Engineer: The surface in question is a short helix and nearby loops on a glutamine amidotransferase domain-containing protein from Clostridiaceae, and the binder is a nanobody.

The target sequence is: MTYMLSPKALHTMDMEEVCSSCKGGYFHIAPKITKIAVINLGMQKESFMDMVNMKCSLNVFDEDFSINQLNMVPHDVVMVSNGKVDAEKMPMLVDKIKTLIGKKKIFGIGLGQQLVKEAAAQAGAKAWKQEGTIMISEDHKLYCCDMSQQNQLEEIMKYA

The starting binder is: EVQLVESGGGLVQAGGSLRLSCAASGFTFSSAYLYWYRQAPGKEREWVAAIADNGETAYADSVKGRFTISRDNSKNTVYLQMNSLKPEDTAVYYCNVKIDTSRGDEDEYWGQGTQVTVSS

Analyst: Every structure and outcome here is a computational prediction, with no experiment to confirm it. Numbering runs sequentially along each chain, not by an antibody scheme. Each candidate is compared with the parent sequence, the best design so far. The starting binder has no reliable modelled placement on the target.

Engineer: Would you expect Tyr33Phe in CDR1, with Asp53Glu in CDR2, to loosen the binder's hold?

Analyst: No, the predicted hold tightens, and both mutations are kept. The binder now settles into a definite position, with Phe33 against the target's Asn68, Asn71 and Met72, and the longer Glu53 just reaching Asn68. An aromatic ring suits methionine's flexible, nonpolar side chain, but with paired mutations and no earlier contacts to compare, neither can take the credit.

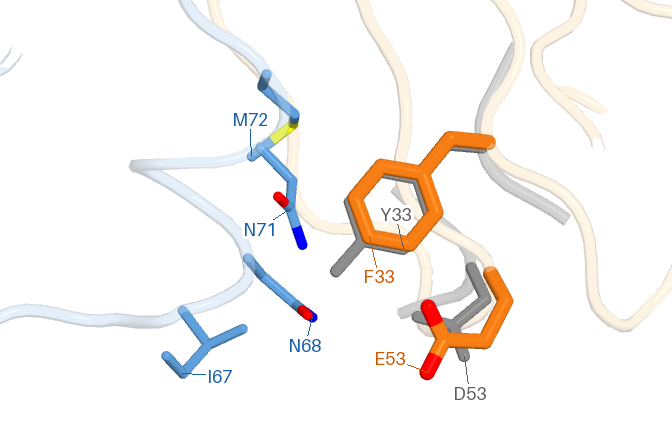
Tyr33Phe and Asp53Glu near target Asn68, Asn71 and Met72, with old side chains gray, new ones orange and target residues blue. Each close-up shows one of several predicted models, with close polar atoms joined by dashes; the discussion ignores those that don't recur across predictions.

Engineer: Do Ala52Val and Glu56Arg in CDR2, with Gly104Ser in CDR3, reduce how well it holds on?

Analyst: Yes, the modelled hold is greatly reduced, so the parent sequence stays. In the parent, Ala52 rests against the target's Asn68 and Met72, Glu56 hydrogen-bonds to Asn68, and Gly104 grazes Gly102 and Lys103. The candidate has no dependable placement. Valine may crowd a snug spot, arginine reverses a charge, and serine restricts the backbone more than glycine. Any of these could be responsible.

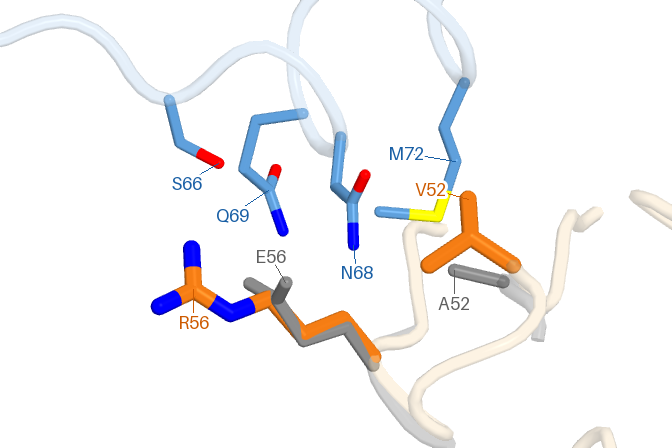
Glu56Arg and Ala52Val laid onto the parent's pose, near target Asn68, Gln69 and Met72.

Engineer: Does Phe33Tyr, on its own, impair binding?

Analyst: No, predicted binding is about the same, and the parent keeps Phe33. Tyrosine covers the same target residues, Asn68, Asn71 and Met72, and adds a hydrogen bond to Asn68. That bond may only repay the cost of taking polar groups out of water. Either ring serves in this setting.

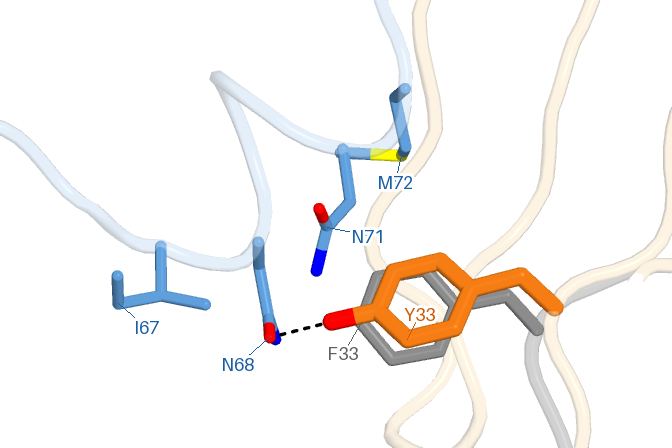
Phe33Tyr beside target Asn68, Asn71 and Met72.

Engineer: Would you expect Asp105Asn in CDR3 to loosen the hold?

Analyst: No, the computed hold is essentially unchanged, and the mutation is not adopted. Both side chains merely brush the target's Gly102. The negative charge has no direct partner at this edge of the interface, which may be why removing it matters so little.

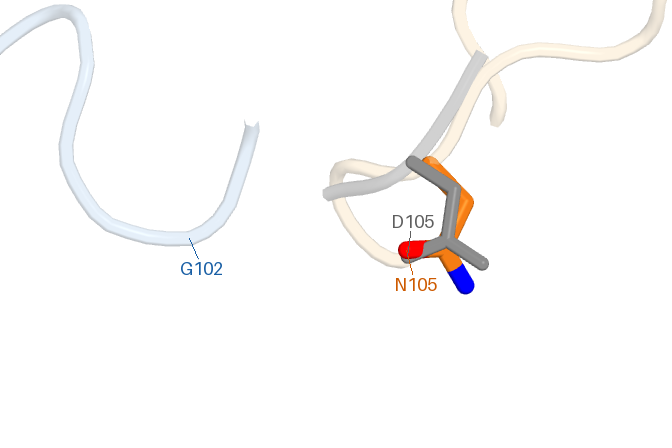
Asp105Asn next to target Gly102.

Engineer: Is the hold reduced when Phe33Tyr comes with Ala50Ser in CDR2?

Analyst: No, it is predicted to become firmer, and both enter the parent sequence. Ser50 keeps alanine's contact with the target's Met72 and adds a hydrogen bond to that residue's backbone. Tyr33 retains the ring contacts and hydrogen-bonds to Asn68 and Asn71. Elsewhere, binder Glu106 comes to lie against target Lys103, while binder Asn54 and the Thr57 backbone lose hydrogen bonds to Asn68 and Gln69, respectively.

Since Phe33Tyr alone is neutral, serine probably makes the difference, perhaps in concert with the tyrosine. It supplies a hydroxyl for very little extra bulk.

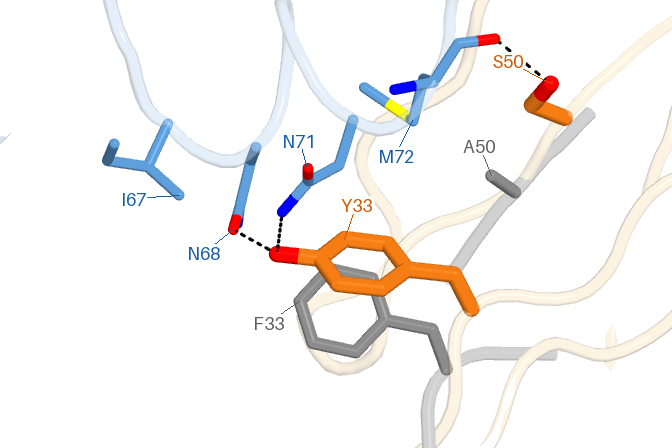
Phe33Tyr and Ala50Ser with target Asn68, Asn71 and Met72.

Engineer: Does Glu56Val in CDR2 impair binding?

Analyst: Yes, predicted binding is severely impaired, and Glu56 stays. Glutamate hydrogen-bonds to the target's Asn68 while lying against Met72; with valine, the binder finds no reliable position. Valine is shorter and its side chain cannot hydrogen-bond, so this site appears to need reach and a polar tip. The earlier candidate containing Arg56 suggests that not every long polar residue will do, though it carries other mutations.

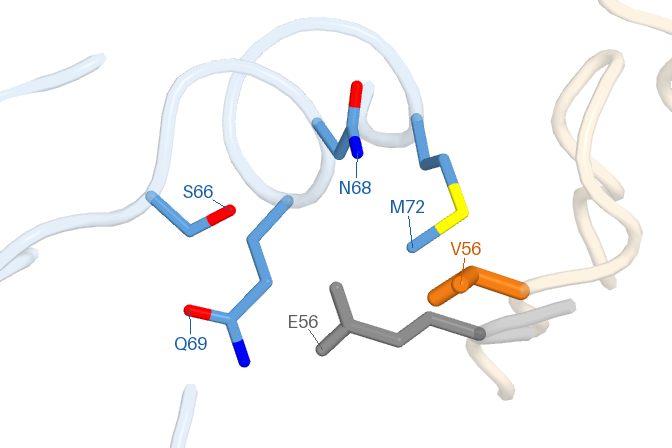
Glu56Val near target Asn68, Gln69 and Met72.

Engineer: Would you expect Tyr35Ala in CDR1, Ile51Tyr in CDR2 and Asp100Leu in CDR3 to loosen the hold?

Analyst: Yes, the modelled hold loosens sharply, and none is kept. In the parent, Tyr35 hydrogen-bonds to the backbone of target Asn71, Ile51 only skims Met72, and Asp100 forms a salt bridge with Lys103. The candidate cannot be placed with confidence. Alanine may leave a cavity, tyrosine may disturb CDR2, and leucine cannot pair with lysine's charge, but their effects cannot be separated.

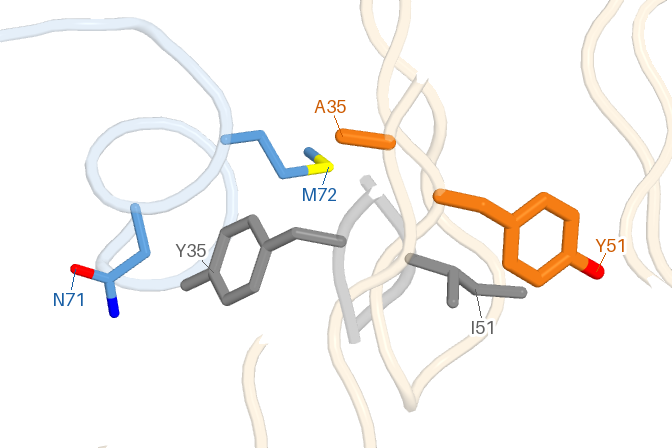
Tyr35Ala and Ile51Tyr near target Asn71 and Met72.

Engineer: Does Ala58Gly in CDR2 reduce the binder's grip?

Analyst: Yes, the predicted grip is reduced, so Ala58 remains. Alanine lightly touches the target's Met72 and Val73, whereas glycine only grazes Met72. Binder Ala52 also loses its packing against Met72. Removing the methyl group probably leaves this nonpolar patch less covered and CDR2 more flexible.

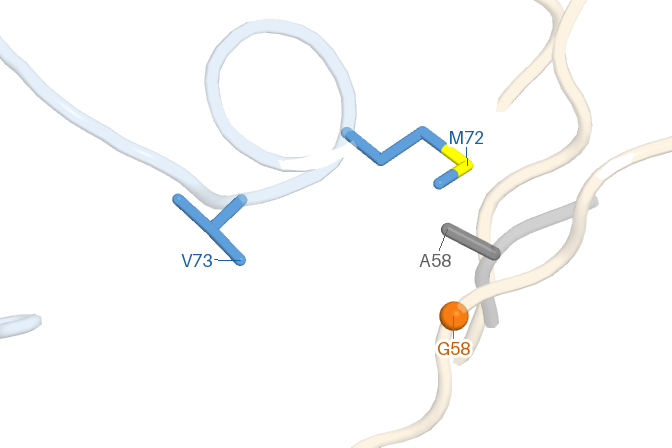
Ala58Gly beside target Met72 and Val73.

Engineer: Does Ala58Met impair binding?

Analyst: No, it improves computed binding and joins the parent sequence. Alanine's glancing contacts become close packing against the target's Gln69, Met72 and Val73, and binder Glu106 gains a salt bridge with target Lys104. The order of glycine, alanine and methionine suggests there is room here that a flexible, nonpolar side chain can usefully fill.

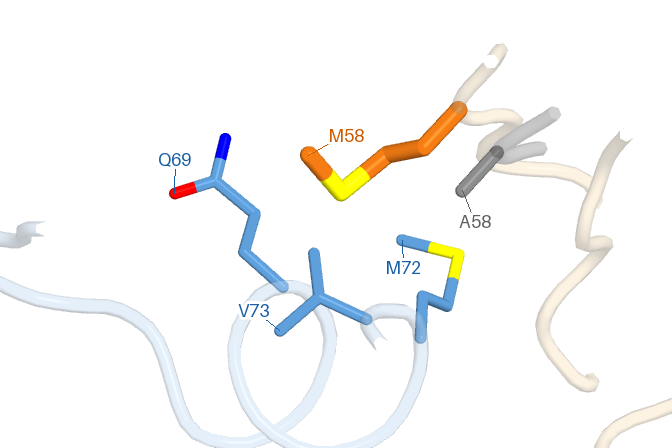
Ala58Met with target Gln69, Met72 and Val73.

Engineer: Would you expect Asn54Asp in CDR2, with Ile99Val in CDR3, to loosen the hold?

Analyst: No, the predicted hold tightens, and both carry forward. Asn54 only brushes the target's Asn68, but Asp54 hydrogen-bonds to it, and a carboxylate is a good acceptor for an amide's hydrogens. Neither residue at binder position 99 makes lasting contact with the target. The new bond is the visible explanation, though valine could help indirectly by shaping CDR3.

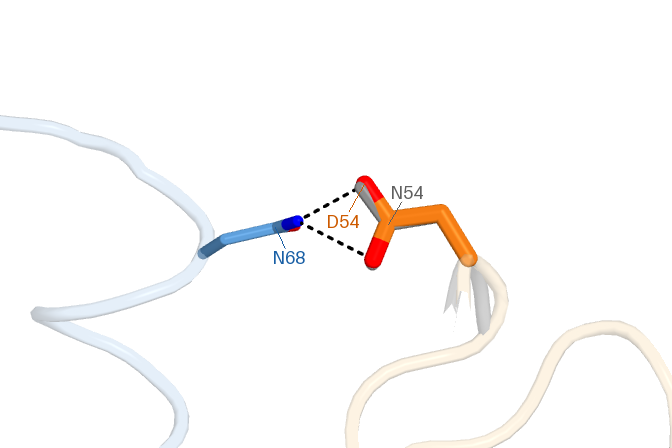
Asn54Asp beside target Asn68, with the old binder laid onto the new pose.

Engineer: Do Ala52Thr and Asp100Leu together reduce the hold?

Analyst: Yes, the modelled hold drops steeply, and the parent is retained. There, Ala52 sits against the target's Met72 and Asp100 pairs with Lys103; the candidate has no trustworthy placement. Threonine, like the earlier valine, branches close to the backbone and may not fit, while leucine again removes the salt bridge. Either could be enough.

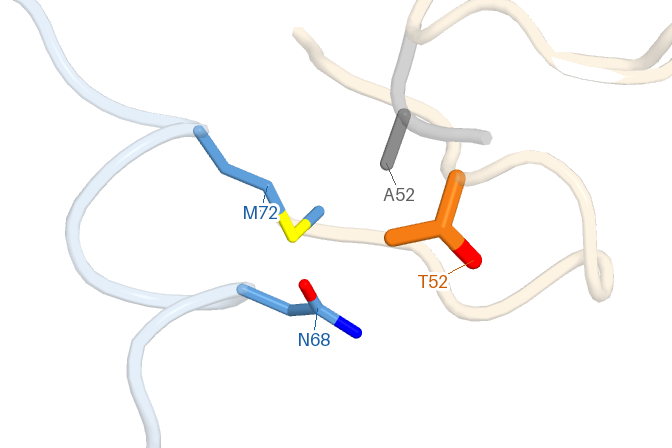
Ala52Thr near target Asn68 and Met72.

Engineer: Do Ser50Arg and Asp100His impair binding?

Analyst: Yes, predicted binding is badly impaired, and both are dropped. With no settled position for the binder, neither Ser50's hydrogen bond and packing at target Met72 nor Asp100's salt bridge to Lys103 can be seen. Arginine is probably too large for serine's space, and histidine offers lysine no negative charge. Again, the blame cannot be divided.

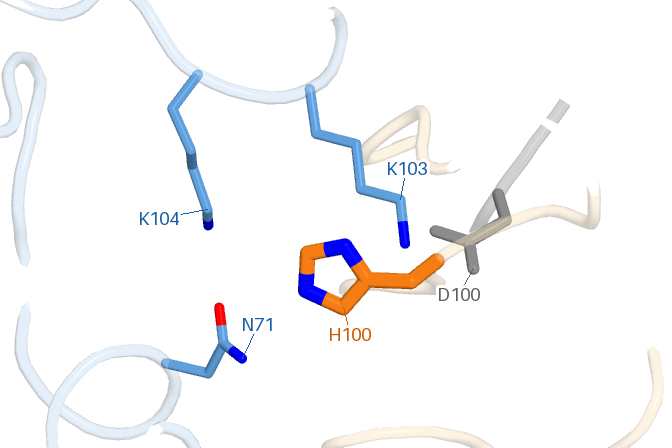
Asp100His laid onto the parent's pose, near target Asn71, Lys103 and Lys104.

Engineer: Would you expect Ser50Ile alone to loosen the hold?

Analyst: Yes, the computed hold loosens drastically, so Ser50 stays. Isoleucine might seem a natural partner for the target's Met72, but it gives up serine's hydrogen bond to that backbone, and no convincing pose remains. Alanine also lacks the bond yet supports a pose, so bulk is the likelier problem, which fits the arginine candidate too.

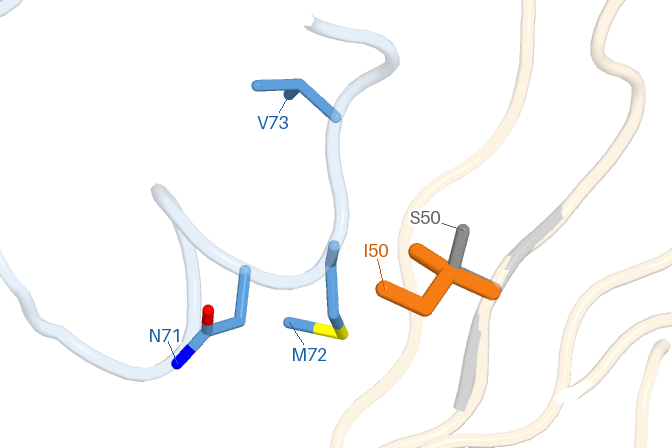
Ser50Ile laid onto the parent's pose, near target Asn71, Met72 and Val73.

Engineer: Do Met58Phe in CDR2 and Glu106Trp in CDR3 reduce the hold?

Analyst: Yes, the predicted hold is far weaker, and neither is adopted. In the current parent, Met58 lies across the target's Gln69, Met72 and Val73, while Glu106 now only skirts Lys103 and Lys104. The candidate loses any reliable placement. A rigid phenyl ring may not follow the surface as methionine does, or tryptophan may crowd the lysines.

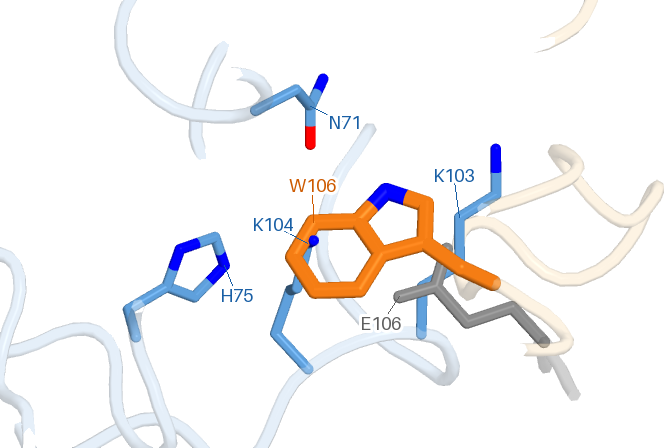
Glu106Trp laid onto the parent's pose, near target Asn71, His75, Lys103 and Lys104.

Engineer: Does Tyr35Leu in CDR1, with Asp105Gly and Glu106Gln in CDR3, impair binding?

Analyst: No, predicted binding improves, and all three are kept. Leu35 preserves the contact with target Met72 but gives up tyrosine's hydrogen bond to the Asn71 backbone, so that bond is apparently dispensable. Gly105 grazes Lys103 as well as Gly102. Gln106, whose amide can both donate and accept, turns faint contacts into hydrogen bonds with Asn71 and Lys104 and packing against Lys103.

Elsewhere on the binder, Trp47 and Lys98 gain hydrogen bonds to the backbones of target Met72 and Asn71, respectively. Asp100 nestles against Lys103, and Tyr33 loses its packing on Met72. The interface seems to resettle, and no single mutation can be credited.

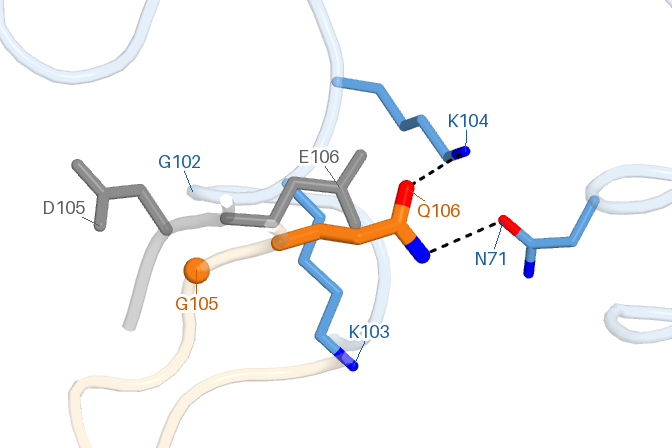
Glu106Gln and Asp105Gly with target Asn71, Gly102, Lys103 and Lys104.

Engineer: Which design comes out best overall?

Analyst: That last candidate, which has a confidently modelled interface and far better predicted binding than the start. It carries Tyr35Leu, Ala50Ser, Asp53Glu, Asn54Asp, Ala58Met, Ile99Val, Asp105Gly and Glu106Gln, with position 33 back at tyrosine.

Its sequence is: EVQLVESGGGLVQAGGSLRLSCAASGFTFSSAYLLWYRQAPGKEREWVASIAEDGETMYADSVKGRFTISRDNSKNTVYLQMNSLKPEDTAVYYCNVKVDTSRGGQDEYWGQGTQVTVSS

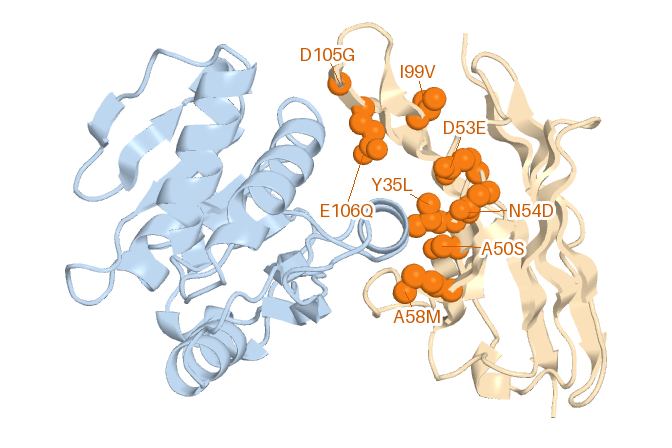
The whole final complex, with the target pale blue, the binder pale orange and side chains that differ from the start as orange spheres.

Engineer: So what does this target want from a binder?

Analyst: The predictions favor surrounding the target's Met72 with well-fitted side chains: leucine at binder position 35, a small serine at 50 that also bonds to the target backbone, alanine at 52 and flexible methionine at 58. Framework residues Tyr37 and Trp47 cover the nearby target Pro74.

They also favor hydrogen-bonding partners for the target's Asn68, Gln69 and Asn71. These come from the binder's aromatic Tyr33, acidic Asp54, Gln106 and Glu56, which bonds to Gln69 in the final model. At the target's lysine loop, binder Asp100 pairs with Lys103 and Gln106 reaches Lys104, although binder Lys98 leaves a like charge close to Lys104.

The clearest things to avoid on the binder, judging by single mutations, are bulky isoleucine at 50, short nonpolar valine at 56 and glycine at 58. Branched residues at 52, loss of the acid at 100 and aromatic rings at 58 or 106 also look risky, but that evidence comes only from combined mutations.